Refining a nanobody against an archaeal polymerase nucleotidyl transferase domain-containing protein

The starting design is a nanobody that sits against a mostly helical face of this archaeal protein, touching it with all three CDRs and a little framework.

Target sequence: MKSKKSVETDIIKKQVNKILQDLGTSAQKIILFGSRARKDFTPLSDYDVLIITEKPFEINKKMSISKNIRQYLAHLGLDVDVTIKSVNEVNILKDKPGSIVRNALKEGIAL

Starting nanobody: DVQLQASGGGSVQAGGSLRLSCVASQNISTFAVVGWYRQVPGSQRERVALILGDIILYAGSVEGRFTISRDNAKNSIYLQMNNLKPEDSAVYYCRALYGEEYWGQGTQVTVSS

Co-folded model of the target and the binder:
């Protein structure tokens, strides 16, 4: 039996992995965090997703990839905020109080 | 169900040009990932070019020589191939990703020395 969250998160995982593969890269991990992970969401709540990549992207390319993934998923009916961080960025930020990465690793669900 | 029809292949001498076209049977979202792939017998299909929104990528071997474009009003994807080389000889396939993955039937490109 699959919940509504399970169906939507399966779609997010599948599509993100396909898009990254098309871009010649892959996610080490995709983490759902925020209200959907904490289970304090409303029906109008966005999905918050952290994509951890092996290698960094240049800042302009990272912003463009995040924007295009969000737009792609929105047209499939999913409102997803996409954050992309490299493994190295995660290692720097994971212990920093208040960082999005630390919060995502603490409360998040690996997809 | 979306069907992709590829055309524009043919035989050409090295240094020549070809323009491939791919027409979808129905509207493909402007946000679909679209691209061209190629395959020689005995090898895996390789990415030649793709468009994802404002991102355009090319294989290193074709960069500067090939140009991918799309015309959303015509549900069409194009590949302009200039300065063709014998190693560009392959079957070229168009592809669209939007929830599901759709492939064209392929069009043969043959470049002679």
């Amino acid at each position: 039996m699959k919940s509504k969250k399970s169906v939507e998160t399966d779609i997010i995982k599948k599509q993100v992995n396909k898009i990254l593969q098309d871009l010649g890269t892959s996610a080490q991990k995709i983490i759902l965090f925020g209200s959907r992970a904490r289970k304090d969401f409303t029906p109008l709540s966005d999905y918050d997703v952290l994509i951890i990549t092996e290698k960094p992207f240049e800042i302009n390319k990272k912003m463009s990839i995040s924007k295009n993934i969000r737009q792609y998923l929105a047209h499939l009916g999913l409102d997803v905020d996409v954050t992309i961080k490299s493994v190295n960025e995660v290692n720097i930020l994971k212990d920093k109080p208040g960082s999005i990465v630390r919060n995502a690793l603490k409360e998040g669900i690996a997809l | 169900d979306v069907q992709l029809q590829a055309s524009g292949g043919g035989s050409v001498q090295a240094g020549g040009s070809l323009r491939l076209s791919c027409v979808a049977s129905q509207n493909i979202s402007t946000f679909a990932v679209v691209g061209w792939y190629r395959q020689v017998p005995g090898s895996q299909r390789e990415r030649v070019a793709l468009i994802l929104g404002d991102i355009i990528l090319y294989a290193g071997s074709v960069e500067g020589r090939f140009t991918i474009s799309r015309d959303n009003a015509k549900n069409s994807i194009y590949l302009q191939m200039n300065n063709l080389k014998p190693e560009d000889s392959a079957v070229y396939y168009c592809r669209a990703l939007y929830g599901e993955e759709y492939w064209g039937q392929g069009t043969q490109v043959t470049v002679s020395s």

Numbering runs sequentially along each chain, not by an antibody scheme. The nanobody's Y37, R47, L50 and R95 gather around target D22. In CDR2, L52 and L57 rest on target L23, I55 lies against target S64 and I65, and D54 makes polar contacts with target S64, K67 and N68. F31 in CDR1 meets target Q71 and H75. In CDR3, L97 leans on target K18, Y98 touches target Y72, H75 and L76, and the G99 backbone hydrogen bonds to target Q15 and Y72.

The structures and outcomes here are all computed, with a model's rating of the interface deciding each comparison in place of an experiment.

Round 1 makes the substitutions L57M and G99D, and the result scores far below the starting design. M57 still touches target L23. D99 keeps the backbone bond to target Q15 but loses the one to Y72, while neighbouring Y98 gives up its packing on target Y72 and L76. A carboxylate may be unwelcome beside that greasy patch, though the methionine could share the blame.

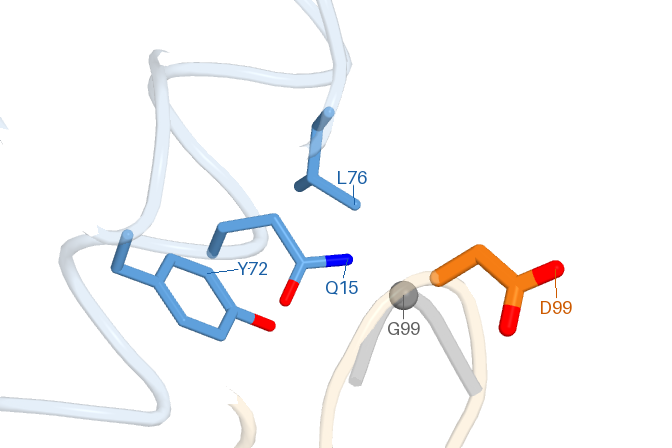
G99D beside target Q15, Y72 and L76, with the old side chain gray, the new one orange and target residues blue. The close-ups each come from a single predicted structure, whose polar contacts are dashed; a bond that most other predictions lack is treated as absent in the text.

Round 2 tries L52P, which also scores far below the start. The leucine lay against target L23 and N68, whereas with proline the model finds no convincing way to dock the nanobody. Proline lacks a backbone NH and restricts the chain, so it plausibly distorts CDR2.

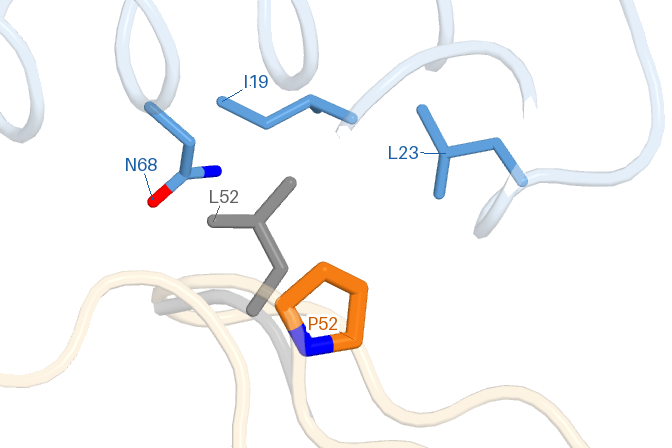
L52P laid onto the earlier design's pose, near target I19, L23 and N68.

With F31L in round 3, the design scores below the start. The phenylalanine covered target Q71 and H75, but leucine finds no lasting contact, and Y98 loses its packing on target Y72 and its bond to the H75 backbone. The change seems to loosen this edge of the interface across both loops.

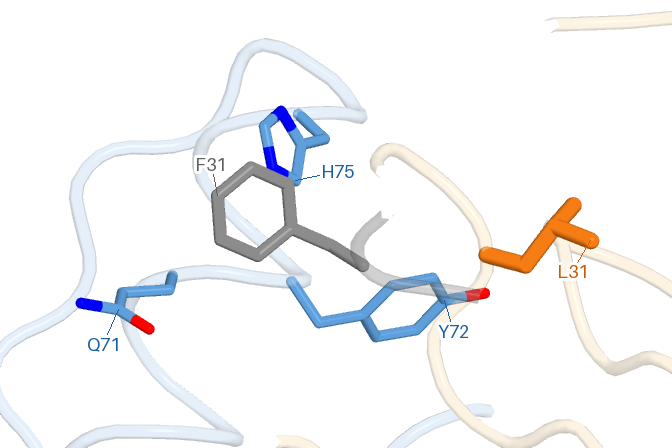
F31L with target Q71, Y72 and H75.

Round 4 brings I55M, which scores above the start and becomes the current lead. Methionine touches target S64 and I65 just as isoleucine did, but its neighbours adjust: L52 reaches target I19, L97 reaches target Y72 and the D54 backbone bonds to target N68, while some other contacts lapse. A flexible, unbranched side chain may let the loop settle more comfortably against the helix.

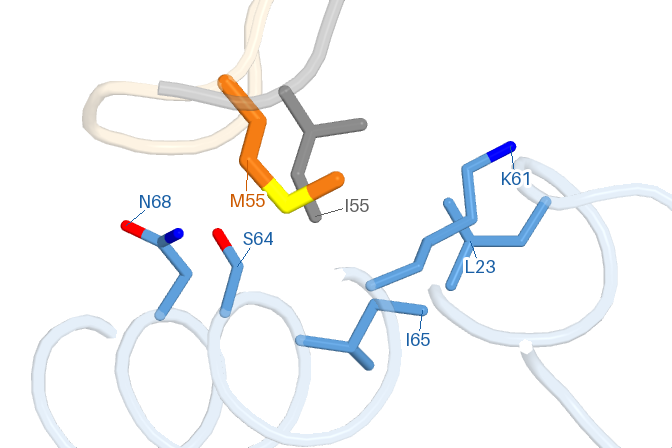
I55M among target L23, K61, S64, I65 and N68.

Round 5 pairs F31V with Y98D and scores about level with the current lead, so neither is kept. V31 touches target Q71, Y72 and H75, where the phenylalanine now reached only H75. D98 trades the tyrosine's packing on target H75 and L76 for a hydrogen bond to H75. Gains and losses may cancel, but evidently this pair of aromatic rings can be replaced.

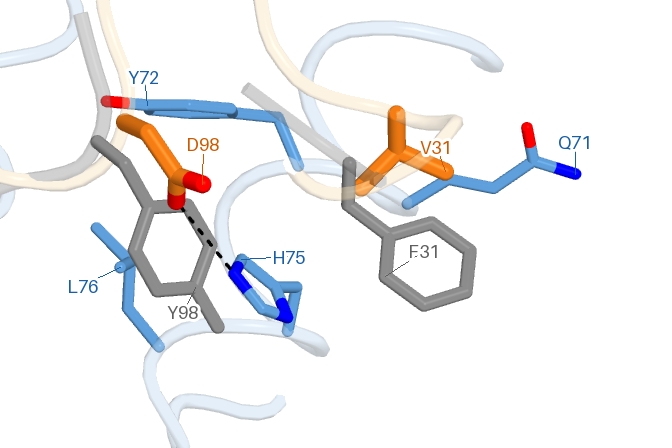
Y98D and F31V with target Q71, Y72, H75 and L76.

In round 6, V33S and V34I together score above the current lead, and both are carried forward. V33 rested on target Y72, while S33 hydrogen bonds to target D22, which in turn loses its bond from Y37. Nearby, A32 gains contacts with target I19 and N68, and T30 meets target H75 as F31 leaves it. A small hydroxyl suits a carboxylate partner, yet position 34, which stays off the target, could be helping from inside the fold.

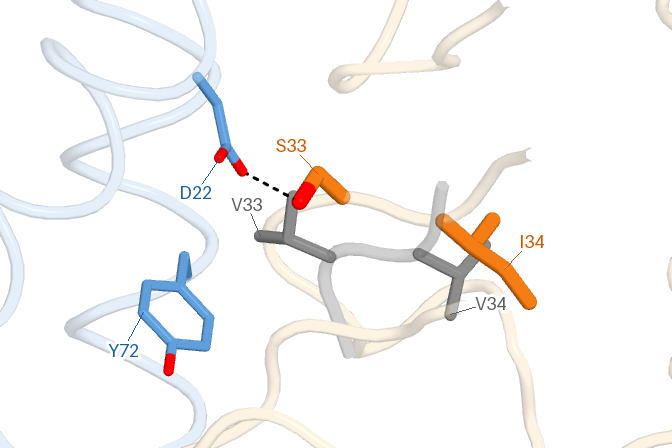
V33S and V34I, shown with target D22 and Y72.

G99Y, in round 7, scores much the same as the current lead and is set aside. The tyrosine preserves the backbone bonds to target Q15 and Y72, and both it and Y98 gain contact with target L76. There is apparently room for a large side chain here, although the extra packing brings no clear benefit.

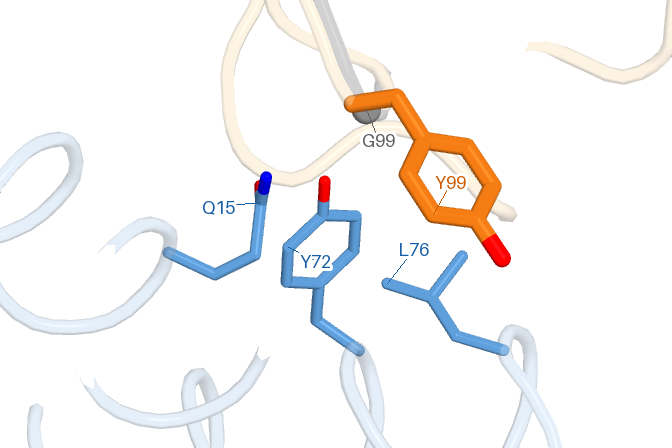
G99Y next to target Q15, Y72 and L76.

Round 8 combines T30L and G99T, and this scores below the current lead. L30 touches target H75 as the threonine did. T99 holds the backbone bond to target Q15 but drops the one to Y72, as aspartate did earlier. A short polar side chain may sit poorly here, though the effect of L30 cannot be separated out.

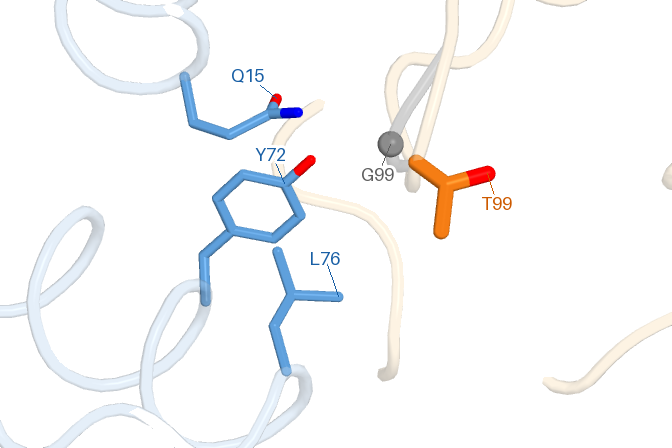
G99T alongside target Q15, Y72 and L76.

L50G and D54A, tested in round 9, score far below the current lead. L50 lay against target D22 and D54 was hydrogen bonded to target S64, and neither replacement keeps a hold on the target. A new salt bridge from E100 to target K18 does not compensate. Stripping back both side chains probably leaves CDR2 poorly anchored, but which loss matters more is unresolved.

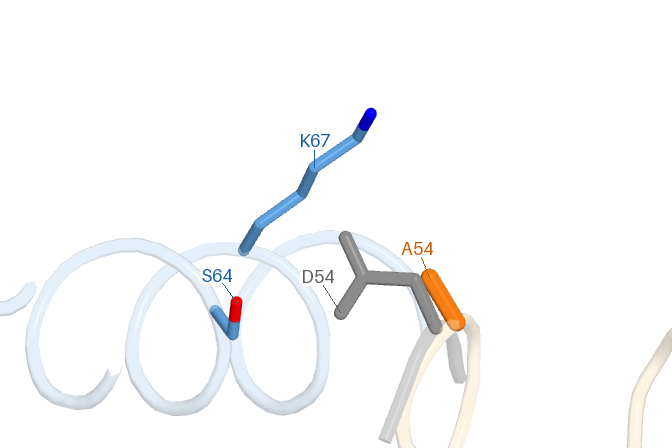
D54A with target S64 and K67.

Round 10 introduces G53D and L57V, and the pair scores below the current lead. G53 only grazed target N68, whereas D53 forms a salt bridge with target K67, and V57 stays on target L23. The contacts look favorable and do not explain the drop. Perhaps the turn needs glycine's flexibility, or valine covers the target leucine less well.

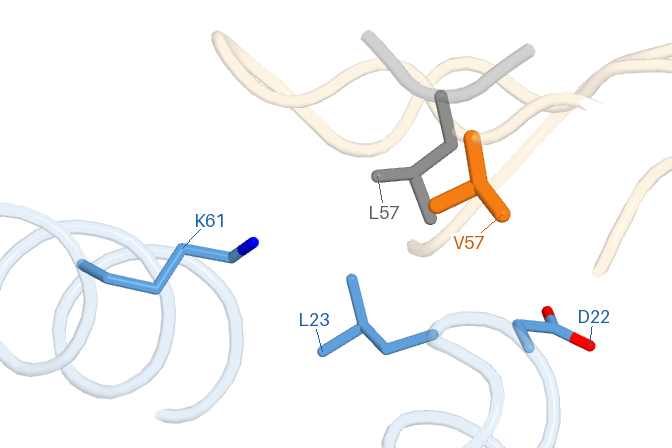
L57V near target D22, L23 and K61.

Round 11 tests T30S with M55W and scores far below the current lead. S30 retains the contact with target H75. In the current lead M55 touches target L23, S64 and I65, while tryptophan keeps L23 and I65 but exchanges S64 for K61. The rigid indole may be too bulky for a spot that suits methionine, with the caveat that the serine is not tested alone.

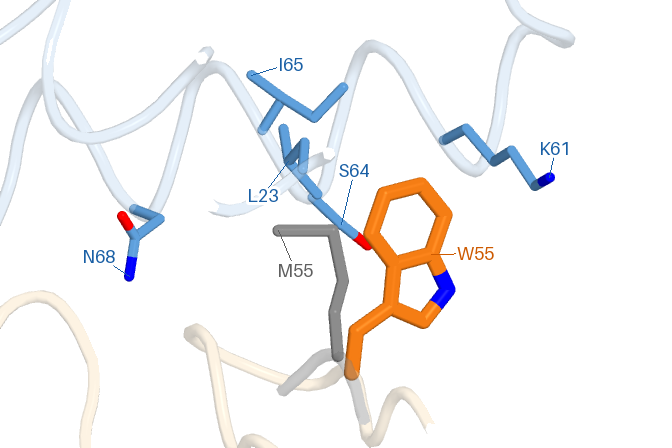
M55W among target L23, K61, S64, I65 and N68.

Round 12 makes G99L and E100Q, which score above the current lead and are both adopted. L99 keeps the backbone bonds to target Q15 and Y72 and adds packing on target L76. Y98 also reaches L76, and the S29 backbone bonds to target H75. Q100 gives up the glutamate's salt bridge to target K14. Leucine against leucine is a natural fit, but tyrosine made similar contacts without a gain, so removing the charge at 100 may matter too.

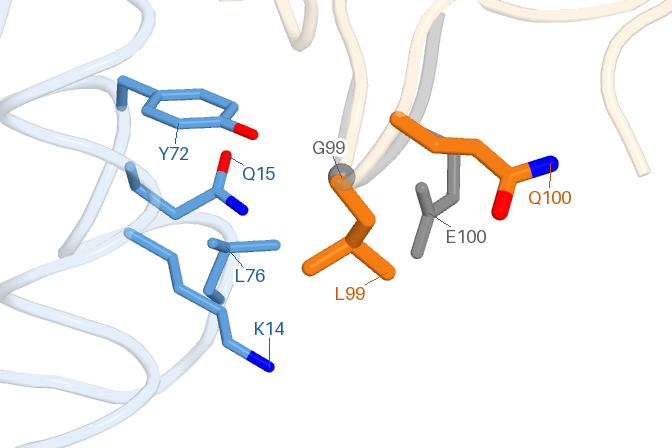
G99L and E100Q with target K14, Q15, Y72 and L76.

The design with T30A and L97F, in round 13, scores far below the current lead. A30 still meets target H75, and F97 extends the leucine's contact with target K18 to include Q15. However, R95 ends up close to the like-charged target K18, and the A32 backbone loses its bond to target N68. The larger ring may be disturbing the fit despite a new salt bridge from E101 to that lysine, though A30 could contribute.

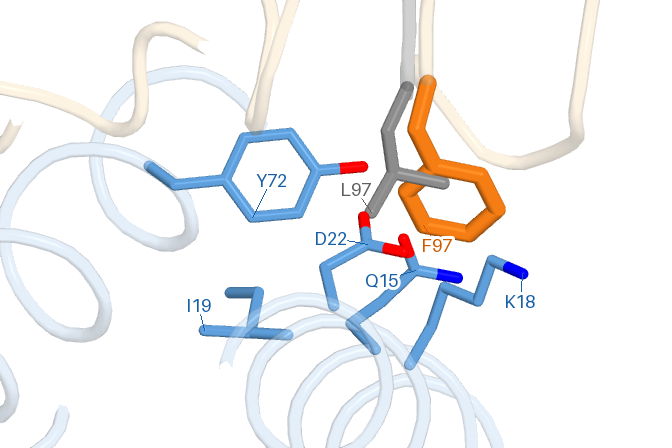
L97F with target Q15, K18, I19, D22 and Y72.

Round 14 changes only L50Y, and it scores far below the current lead. Tyrosine keeps the leucine's contact with target D22 and adds a hydrogen bond to its backbone. L52 and G53 gain contacts as well, while L57 comes off target L23. Those gains make the large drop hard to explain from contacts alone, but the ring may crowd the residues gathered around target D22.

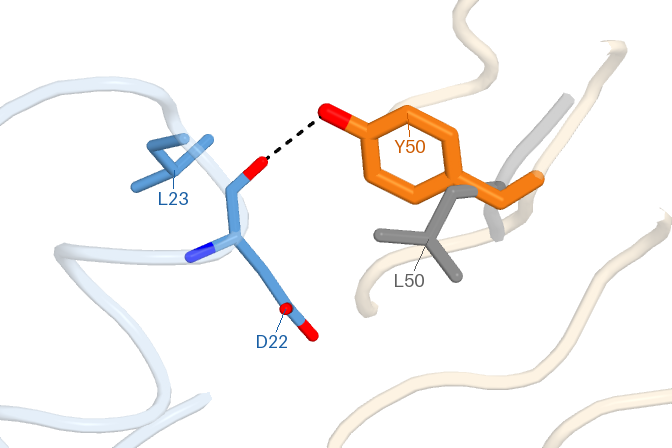
L50Y beside target D22 and L23.

For L52T with Y98F, round 15 scores roughly even with the current lead, which stays in place. T52 swaps packing on target L23 for a hydrogen bond to target N68, and L57 also leaves L23. F98 stays on target L76 and adds Y72. Position 52 can apparently work through either polar or nonpolar contact, and the hydroxyl at 98 looks dispensable in this combination.

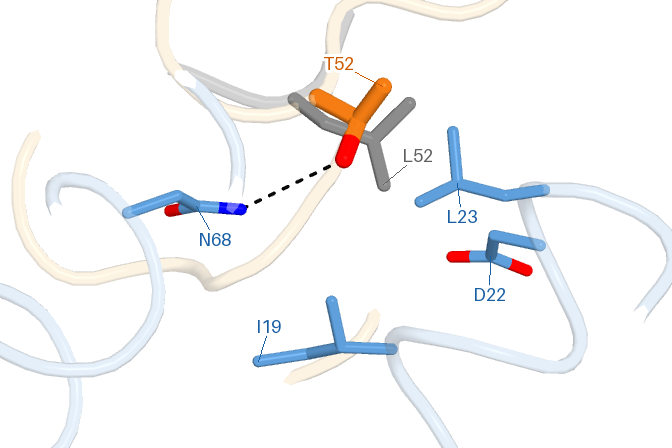
L52T with target I19, D22, L23 and N68.

Round 16 puts in D54F and L99V, and the outcome scores below the current lead. F54 lies against target K67 in place of the aspartate's hydrogen bond to target S64. V99 keeps the backbone bonds but no longer reaches target L76, and S29 and A32 lose their backbone bonds to the target. Either the lost polar anchor or the shorter reach could be responsible.

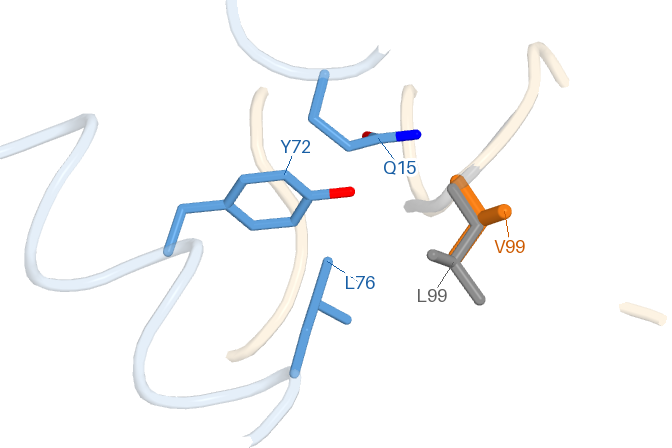
L99V near target Q15, Y72 and L76.

The best design overall is the one from round 12, carrying V33S, V34I, I55M, G99L and E100Q. It scores far above the start, and its interface is predicted with confidence.

Final nanobody: DVQLQASGGGSVQAGGSLRLSCVASQNISTFASIGWYRQVPGSQRERVALILGDMILYAGSVEGRFTISRDNAKNSIYLQMNNLKPEDSAVYYCRALYLQEYWGQGTQVTVSS

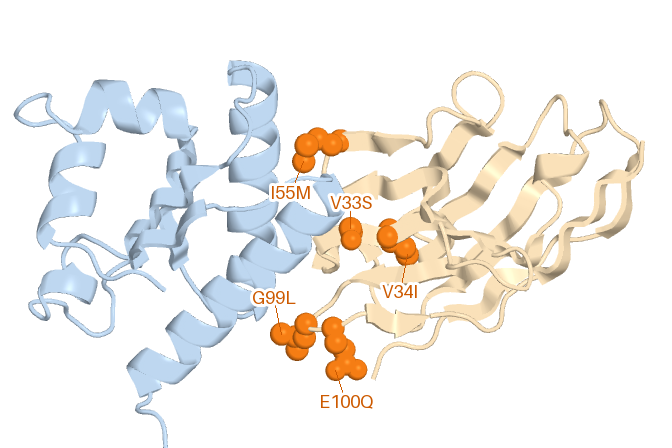
The whole final complex, with the target pale blue, the nanobody pale orange and side chains that differ from the start as orange spheres.

The predictions favor a binder that surrounds target D22 with polar partners, here S33, R47 and R95, with a medium-sized leucine at 50 beside them. Along target L23, K61, S64 and I65, they favor aliphatic side chains: flexible methionine at 55, the one gain traced to a single substitution, supported by leucines at 52 and 57. Designs that keep G53 and the polar D54 fare better, although those positions were only changed in pairs. Toward the other end of the site, the favored arrangement has L97 on target K18, CDR1 against target H75, and a residue at 99 that keeps its backbone bonded to target Q15 and Y72 while reaching L76, ideally leucine alongside Q100. Position 98 is comparatively forgiving.

The clearest things to avoid are proline at 52 and tyrosine at 50, and leucine at 31 also hurt the starting design. With less certainty, because each came with a second substitution, the predictions disfavor glycine at 50, large rings at 55 and 97, and short polar or branched side chains at 99. An added salt bridge or hydrogen bond often accompanies a poorer design here, so it is worth pursuing only where the surrounding fit survives.